# Reading the interface between a minibinder and an iron chaperone

The target is an iron chaperone from an unclassified Butyrivibrio, and the sequence used may be one domain of the protein.

Target sequence: MLNIERCPRNAYREGKCMTITDFINLQSDPKIKEILNDVYKTIREAIPDAEECISWNMPTFRKGKNIIHFAPAKKHLGIYPGPDAIEAFAGRLTDFNTSKGAIQFPYNKEIPYELIAEIAKWSYEQNAVE

Starting minibinder, 65 residues: SMIEKLKKIAYKILKILAKIKPKLEKIIALIFKKDADKKGDEIIATIISIHDKPKYSVIDFIKSN

Predicted complex (target, then binder):
């Protein structure tokens, strides 16, 4: 029986949770889709023991608790590694807009995938819980 | 006992967090719909930090039991 209304946690598919790959494939702009795939691969490789989920309507990596989220905005990639990571990397984030817990990487500049990997690895090492 | 009181408090906190999460998810969805700017990203990050990062051992103890 197909009844999406009876499974609100799985609003994208009845009986299934949305994956990060599902989220990326729903994006209509091919440039954004490519960037999200590259970010996904970058973080996946940086923290191979982390679990994948959708949390807060965003691609998420977790280990006992949420480690890092990413999501596309219209003109920038949003990275949400938590405030401790942004404080730790502040000297390397001076060229980007940040808030206490979020980083904006504009699509019209080169996205620093190695920096994103380092942030993800740092956040995993500080926050992962078995 | 003190342990029992801490468990009651942690349980109440977890119930409150679970009740408000759908409303917070709607707020985040609205921010993305309007194209998150710097202020929007700050609100998103604040919601995540308040909801997802309980650092107190009592909350962790309750979740592990």
């Amino acid at each position: 029986m197909l009844n999406i209304e009876r499974c609100p946690r799985n609003a994208y598919r009845e009986g299934k949770c949305m994956t990060i790959t599902d989220f990326i494939n729903l994006q209509s702009d091919p440039k954004i889709k490519e960037i999200l795939n590259d970010v996904y691969k970058t973080i996946r490789e940086a923290i191979p023991d982390a679990e994948e989920c959708i949390s807060w309507n965003m691609p998420t990596f977790r280990k006992g608790k949420n480690i890092i989220h990413f999501a596309p905005a219209k003109k920038h990639l949003g990275i949400y590694p938590g405030p401790d990571a942004i404080e730790a990397f502040a000297g390397r984030l001076t060229d980007f807009n940040t808030s206490k817990g979020a980083i904006q990487f504009p699509y019209n500049k080169e996205i620093p995938y190695e920096l994103i990997a380092e942030i993800a690895k740092w956040s995993y090492e500080q926050n992962a819980v078995e | 006992s003190m342990i029992e009181k801490l468990k009651k408090i942690a349980y109440k906190i977890l119930k409150i967090l679970a009740k408000i999460k759908p409303k917070l998810e709607k707020i985040i969805a609205l921010i993305f719909k309007k194209d998150a700017d710097k202020k929007g990203d700050e609100i998103i990050a604040t919601i995540i930090s308040i909801h997802d990062k309980p650092k107190y051992s009592v909350i962790d103890f309750i979740k592990s039991n």

The site on the target combines loop residues, including Trp56, Asn66, Lys74 and Ser99, with strand residues, including Met58, His76, Tyr80 and Gln104. The binder faces them with two helices and the connecting loop.

Each round mutates the current lead, the best design so far, beginning with the starting sequence. All structures and all verdicts on binding are computed, not measured.

## Round 1

Q: Is K53E worth making in the binder?

A: Probably not; binding is predicted to fall sharply. Binder Lys53, on helix 2, only grazes target Asn127, yet with glutamate there the binder has no reliable placement. The charge reversal may be responsible, but that faint contact does not explain so large a loss.

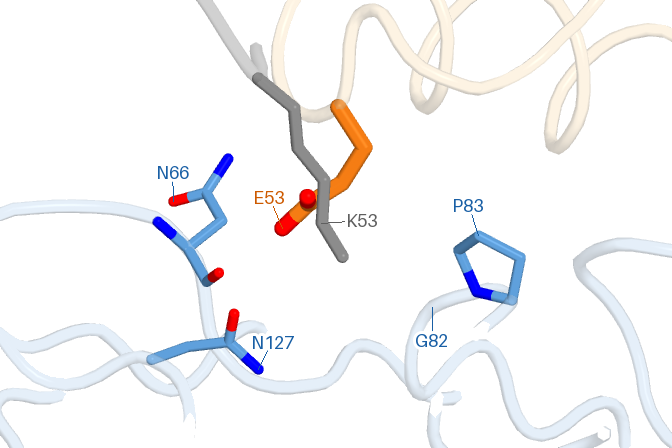
K53E near target Asn66, Pro83 and Asn127, with the old side chain gray, the new one orange and target residues blue. Throughout, dashed lines are the polar contacts of just the one model drawn; some don't hold up in repeat predictions, and the text doesn't count them.

## Round 2

Q: Would D41L be a gain or a loss for binding?

A: A large predicted loss. Binder Asp41, on helix 2, hydrogen-bonds to target His76, Tyr80 and Gln104 and also rests against Tyr80. Leucine is similar in size, but its side chain cannot form these bonds, which is probably why no convincing complex emerges.

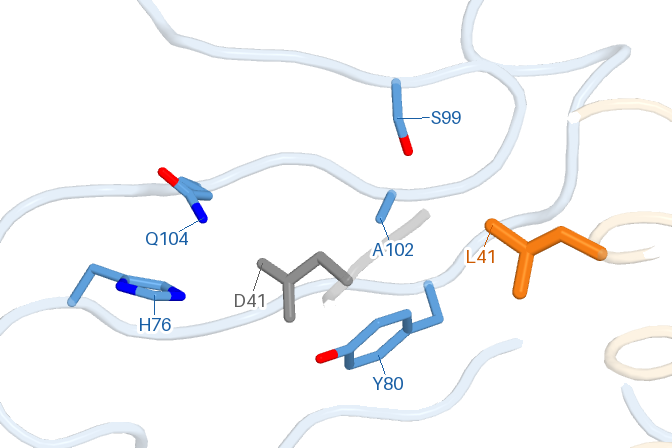
D41L laid onto the earlier design's pose, beside target His76, Tyr80 and Gln104.

## Round 3

Q: Judge the H51L/D52S variant: does binding drop?

A: Yes, it is predicted to drop steeply. Both original helix 2 residues lie against target Trp56, and binder Asp52 hydrogen-bonds to it and to target Asn66. Serine may be too short to keep those bonds, and leucine lacks histidine's flat ring. The variant's position is uncertain, and the two effects cannot be separated.

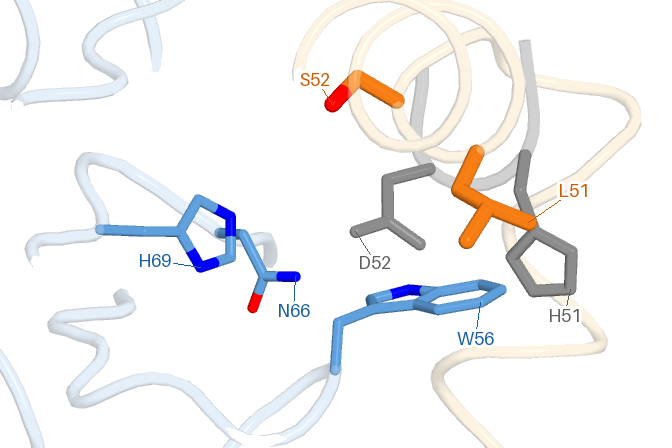
H51L/D52S with target Trp56, Asn66 and His69.

## Round 4

Q: Consider K21I/D41Q/I48W for the binder. Is it worth it?

A: Probably not; much weaker binding is predicted, with no dependable bound arrangement. In the current lead, Lys21 on helix 1 touches target Trp56, while Ile48 on helix 2 meets target Trp56 and His69. Tryptophan may crowd that space, and glutamine may fit the hydrogen bonds of binder Asp41 poorly, but no single mutation can be blamed.

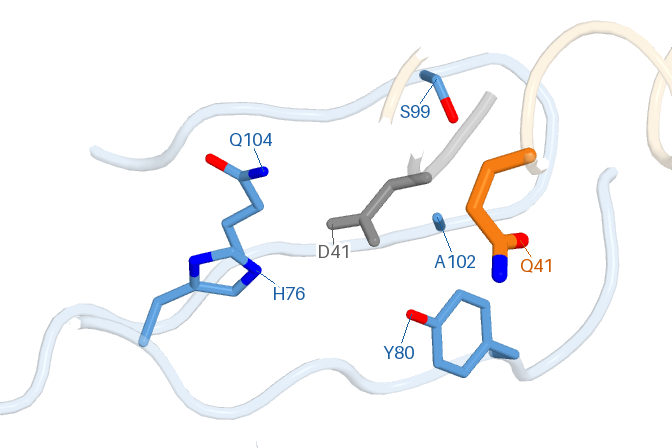
D41Q superimposed on the earlier pose, among target His76, Tyr80 and Gln104.

## Round 5

Q: Is D41L/I48L/S49V a gain or a loss?

A: A heavy loss is predicted, and the binder cannot be placed with confidence. Along helix 2, the variant reshapes Ile48, replaces a serine that brushes target Pro83, and again removes the hydrogen-bonding group of Asp41. Given round 2, D41L could account for the result, so little is learned about the other two mutations.

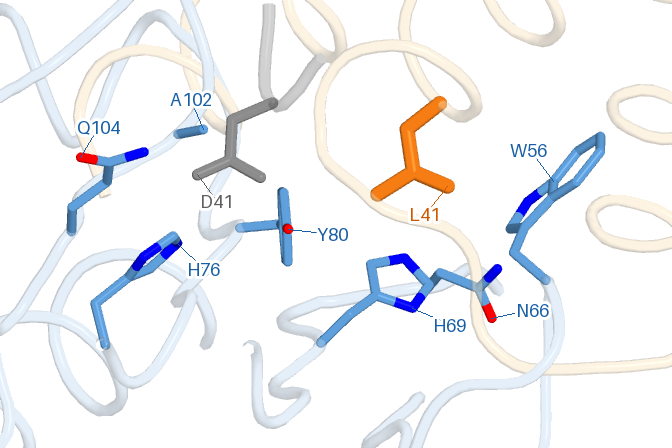
D41L overlaid on the earlier pose, with target residues including Trp56, His76, Tyr80 and Gln104.

## Round 6

Q: Does binding drop with E25T/K38L/I44V?

A: Yes, predicted binding drops. Binder Glu25 on helix 1 leans on target Trp56. On helix 2, Ile44 leans on target Tyr80, and Lys38 skims target Thr98 and Gln104. The shorter threonine and valine may reach the aromatic rings less well, though the variant gives no trustworthy structure to confirm this.

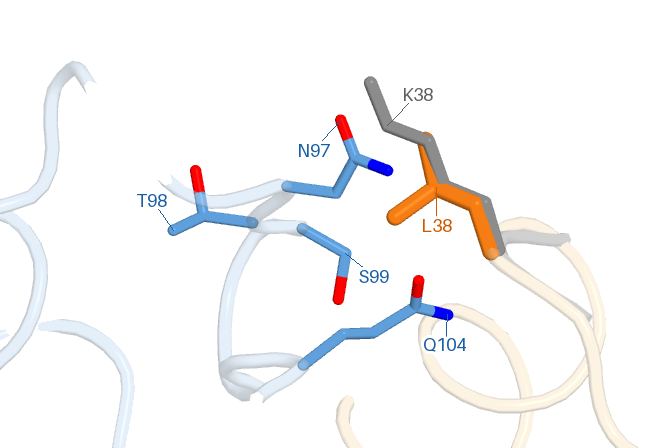
K38L beside target Asn97, Thr98, Ser99 and Gln104.

## Round 7

Q: Would K21N/L24F be worthwhile?

A: Probably not; binding is expected to fall. Binder Lys21 and Leu24 both press on target Trp56 from helix 1. Asparagine lacks lysine's long hydrocarbon stem, and phenylalanine needs more room than leucine. Either could disturb the fit, but the new contacts are unresolved.

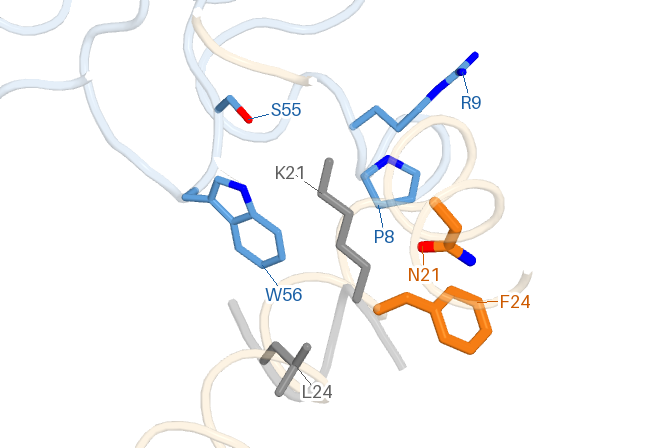
K21N/L24F laid onto the earlier pose, near target Arg9, Ser55 and Trp56.

## Round 8

Q: Would K21I/F32Y/K53V bring a gain or a loss?

A: A predicted loss, with no settled binding position. Binder Phe32, on helix 1, sits against target Met58 and Ala71, a nonpolar patch that may not suit tyrosine's hydroxyl. The binder also gives up the lysines next to target Trp56 and Asn127, so the cause remains open.

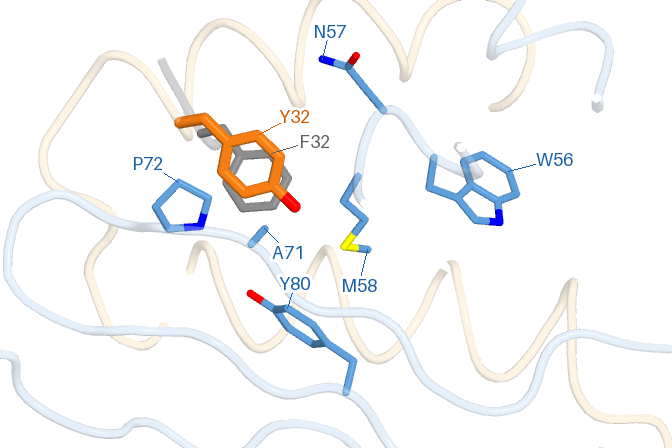
F32Y among target Trp56, Met58, Ala71 and Tyr80.

## Round 9

Q: Judge D41N/E42Q: does binding to the target drop?

A: Yes, the computed drop is large, and no clear complex forms. Two acids on helix 2 become amides: Asp41, which bonds to target His76, Tyr80 and Gln104, and Glu42, which touches target Ser99. Their shapes hardly change, suggesting that charge or the pattern of hydrogen-bond acceptors matters at one or both positions.

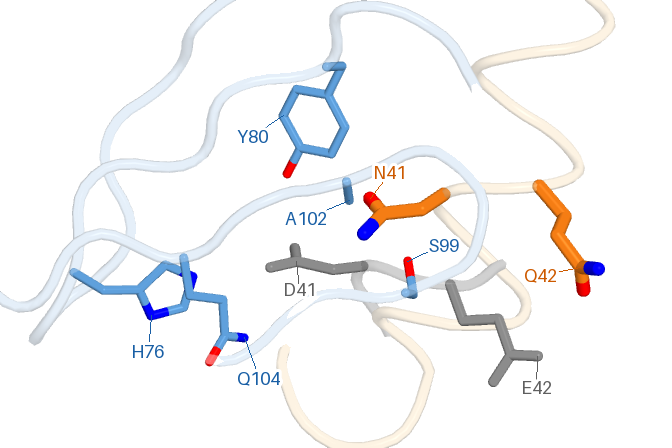
D41N/E42Q superimposed on the earlier pose, with target His76, Tyr80, Ser99 and Gln104.

## Round 10

Q: Is I44P worth adopting?

A: Probably not; predicted binding falls a long way. Binder Ile44 lies against target Tyr80 from within helix 2. Proline lacks the backbone hydrogen that a helix needs, so it may distort the helix as well as alter that contact. The variant has no reliable placement.

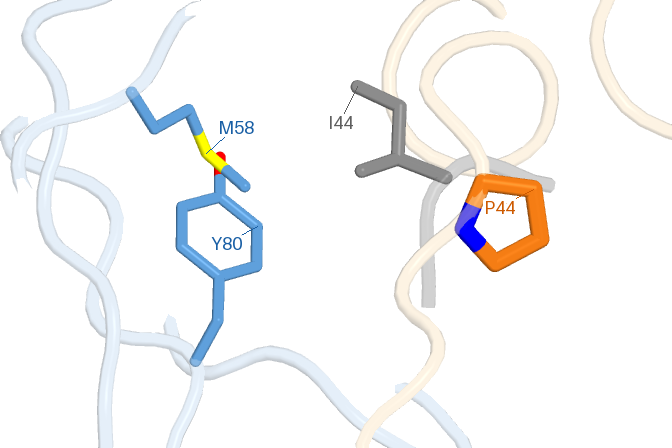
I44P next to target Met58 and Tyr80.

## Round 11

Q: Is K21F a gain or a loss for binding?

A: A large loss, as modelled. Binder Lys21 lies along target Trp56, and with phenylalanine there the docking becomes uncertain. Isoleucine and asparagine here also belong to losing variants, though in combinations. Lysine's flexible reach or its charge may supply something that all three lack.

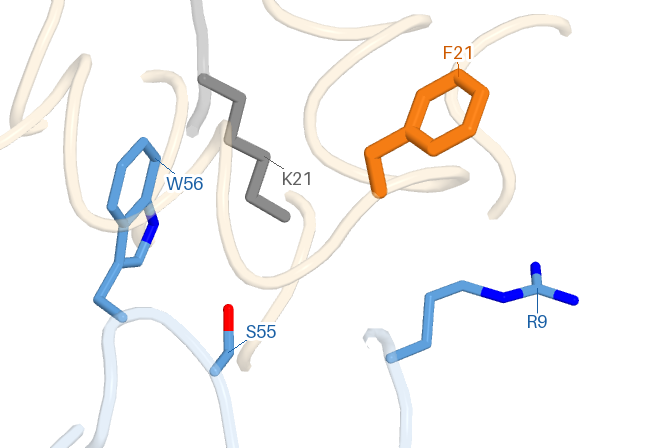
K21F overlaid on the earlier pose, near target Arg9, Ser55 and Trp56.

## Round 12

Q: Does F32M/E42T/I48Y make binding drop?

A: Yes, a steep drop is predicted. The binder loses the ring that meets target Met58 and Ala71, shortens the side chain at target Ser99, and adds bulk where Ile48 meets target Trp56 and His69. Crowding is plausible, but three mutations and no credible bound structure leave it unproven.

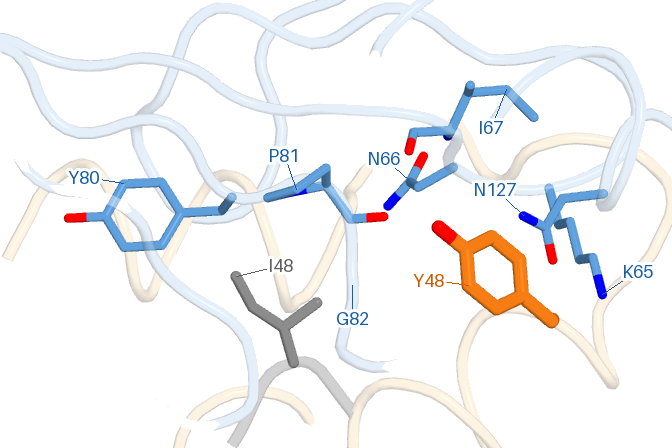
I48Y laid onto the earlier pose, with target residues including Lys65, Asn66 and Tyr80.

## Round 13

Q: Consider S49Y/H51F/P54F for the binder. Is it worth it?

A: Probably, yes. A large gain in binding is predicted, and this variant becomes the current lead. On helix 2, Tyr49 rests on target Pro83, which serine scarcely reached, and Phe51 takes over histidine's contact with target Trp56. Binder position 54 has no steady target contact before or after. Aromatic rings pair well with proline and tryptophan, which may explain the gain, although no mutation is tested alone.

The binder also shifts. Its Tyr56 now hydrogen-bonds to target Arg62 and touches target Lys65, and its Phe32 reaches target Ala73. Meanwhile, binder Asp35 loses its hydrogen bond to the backbone of target Lys74, and binder Ile48 leaves target His69.

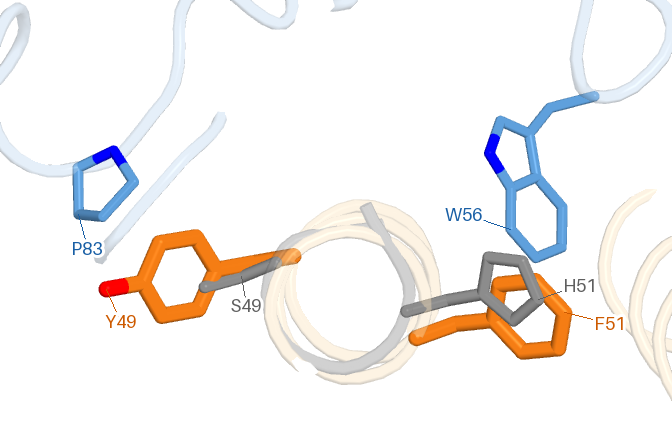
S49Y/H51F with target Trp56 and Pro83.

## Round 14

Q: Would I48A be a gain or a loss?

A: A predicted gain, so I48A joins the current lead. Alanine still touches target Trp56 from helix 2. Elsewhere, binder Asp35 regains its bond to the backbone of target Lys74, binder Ile44 reaches target Met58, and binder Glu25 trades packing against target Asn57 for a backbone hydrogen bond to it. Packing is lost between binder Phe32 and target Ala73, and between binder Asp41 and target Gln104.

The smaller side chain may let the helices settle more comfortably. That fits the losses with tryptophan, leucine and tyrosine here, though each came with other mutations.

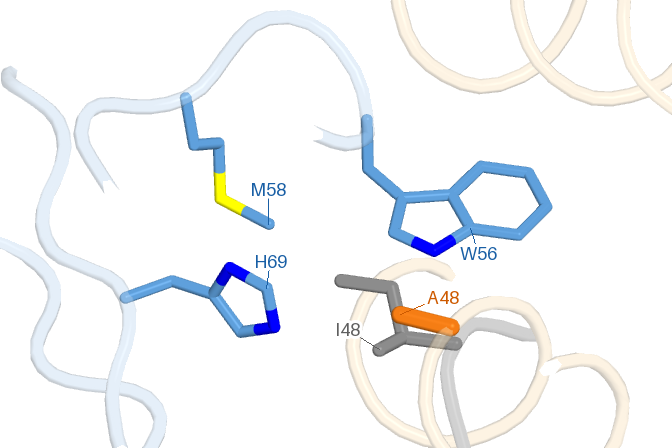
I48A beside target Trp56, Met58 and His69.

## Round 15

Q: Judge the Y11R/A36P variant: does binding drop?

A: No, it is predicted to climb, and both mutations are carried forward. In the binder's loop, Ala36 only skims target Ala73 and His76, whereas Pro36 sits against Ala73 and may also stiffen the loop. Position 11 on helix 1 makes no lasting target contact with either side chain. Proline offers the more visible explanation, but an indirect effect of arginine cannot be excluded.

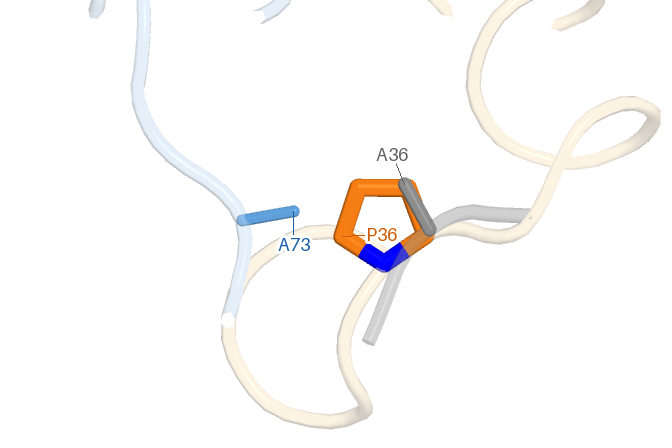
A36P next to target Ala73.

## Round 16

Q: Is D52I worth making?

A: Probably not; binding is predicted to fall sharply. Binder Asp52, on helix 2, hydrogen-bonds to target Trp56 and Asn66 and lies against the tryptophan. Isoleucine makes neither bond and hardly reaches either residue. New contacts from binder Phe32 to target Tyr80 and from binder Tyr49 to target Gly82 apparently cannot compensate.

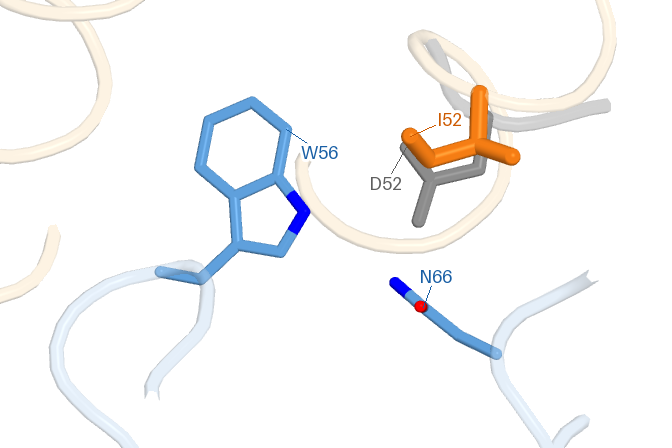
D52I with target Trp56 and Asn66.

## Round 17

Q: Does L24N/Y49L mean a gain or a loss?

A: A large computed loss, leaving the binder's position in doubt. On helix 1, polar asparagine replaces a leucine that touches target Trp56. On helix 2, leucine replaces the ring resting on target Pro83. Both changes could weaken nonpolar packing, and their shares are unknown.

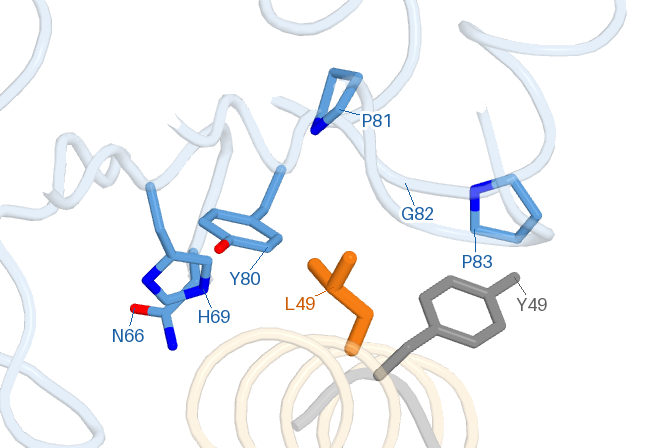
Y49L near target Tyr80, Gly82 and Pro83.

## Round 18

Q: Does binding drop in the F51L/D52I variant?

A: Yes, it is expected to drop greatly, and no dependable complex appears. The binder loses both the Phe51 ring against target Trp56 and the Asp52 group that bonds to target Trp56 and Asn66. D52I is costly alone in round 16, so this result cannot show whether leucine is tolerated at position 51.

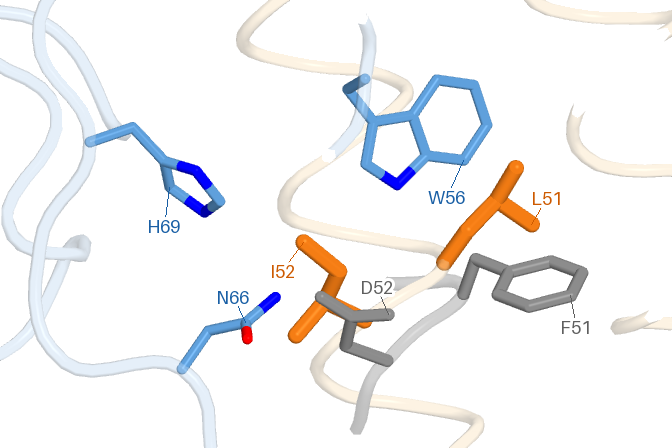
F51L/D52I beside target Trp56, Asn66 and His69.

## What this target wants from a binder

The best design is the lead from round 15, carrying Y11R/A36P/I48A/S49Y/H51F/P54F. It is predicted to bind far better than the starting design, and its interface is modelled with confidence.

Final sequence: SMIEKLKKIARKILKILAKIKPKLEKIIALIFKKDPDKKGDEIIATIAYIFDKFKYSVIDFIKSN

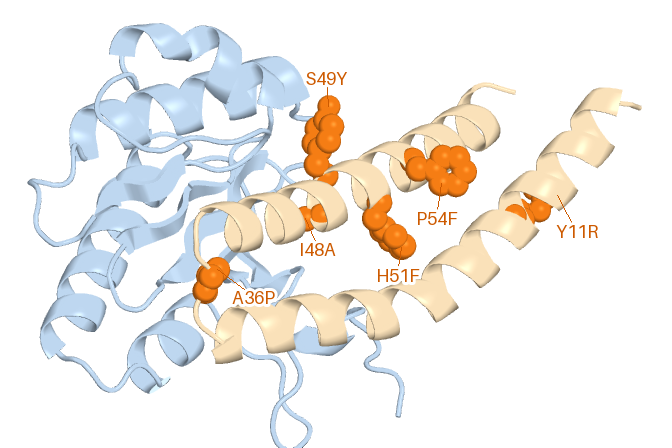
The whole final complex, with the target pale blue, the binder pale orange and side chains that differ from the start as orange spheres.

The predictions favor a binder that surrounds target Trp56, using Lys21, Leu24, Glu25 and Ile28 from helix 1 and Ile47, Ala48, Phe51 and Asp52 from helix 2. These mostly offer nonpolar surfaces or long side-chain stems, with small alanine preferred to isoleucine at position 48. They also favor two binder aspartates, each supported by a single mutation: Asp41 for target His76, Tyr80 and Gln104, and Asp52 for target Trp56 and Asn66.

Around these, the favored design keeps hydrophobic Phe32 and Ile44 against target Met58, sets aromatic Tyr49 on target Pro83, and holds target Lys74 and Ala73 with loop residues Asp35 and Pro36. Support for binder Pro36, Tyr49 and Phe51 comes only from combined mutations.

The predictions argue against hydrophobic replacements for either binder aspartate at 41 or 52, proline at 44, phenylalanine at 21 and glutamate at 53. Less directly, they also disfavor amides at 41 and bulky rings at 48.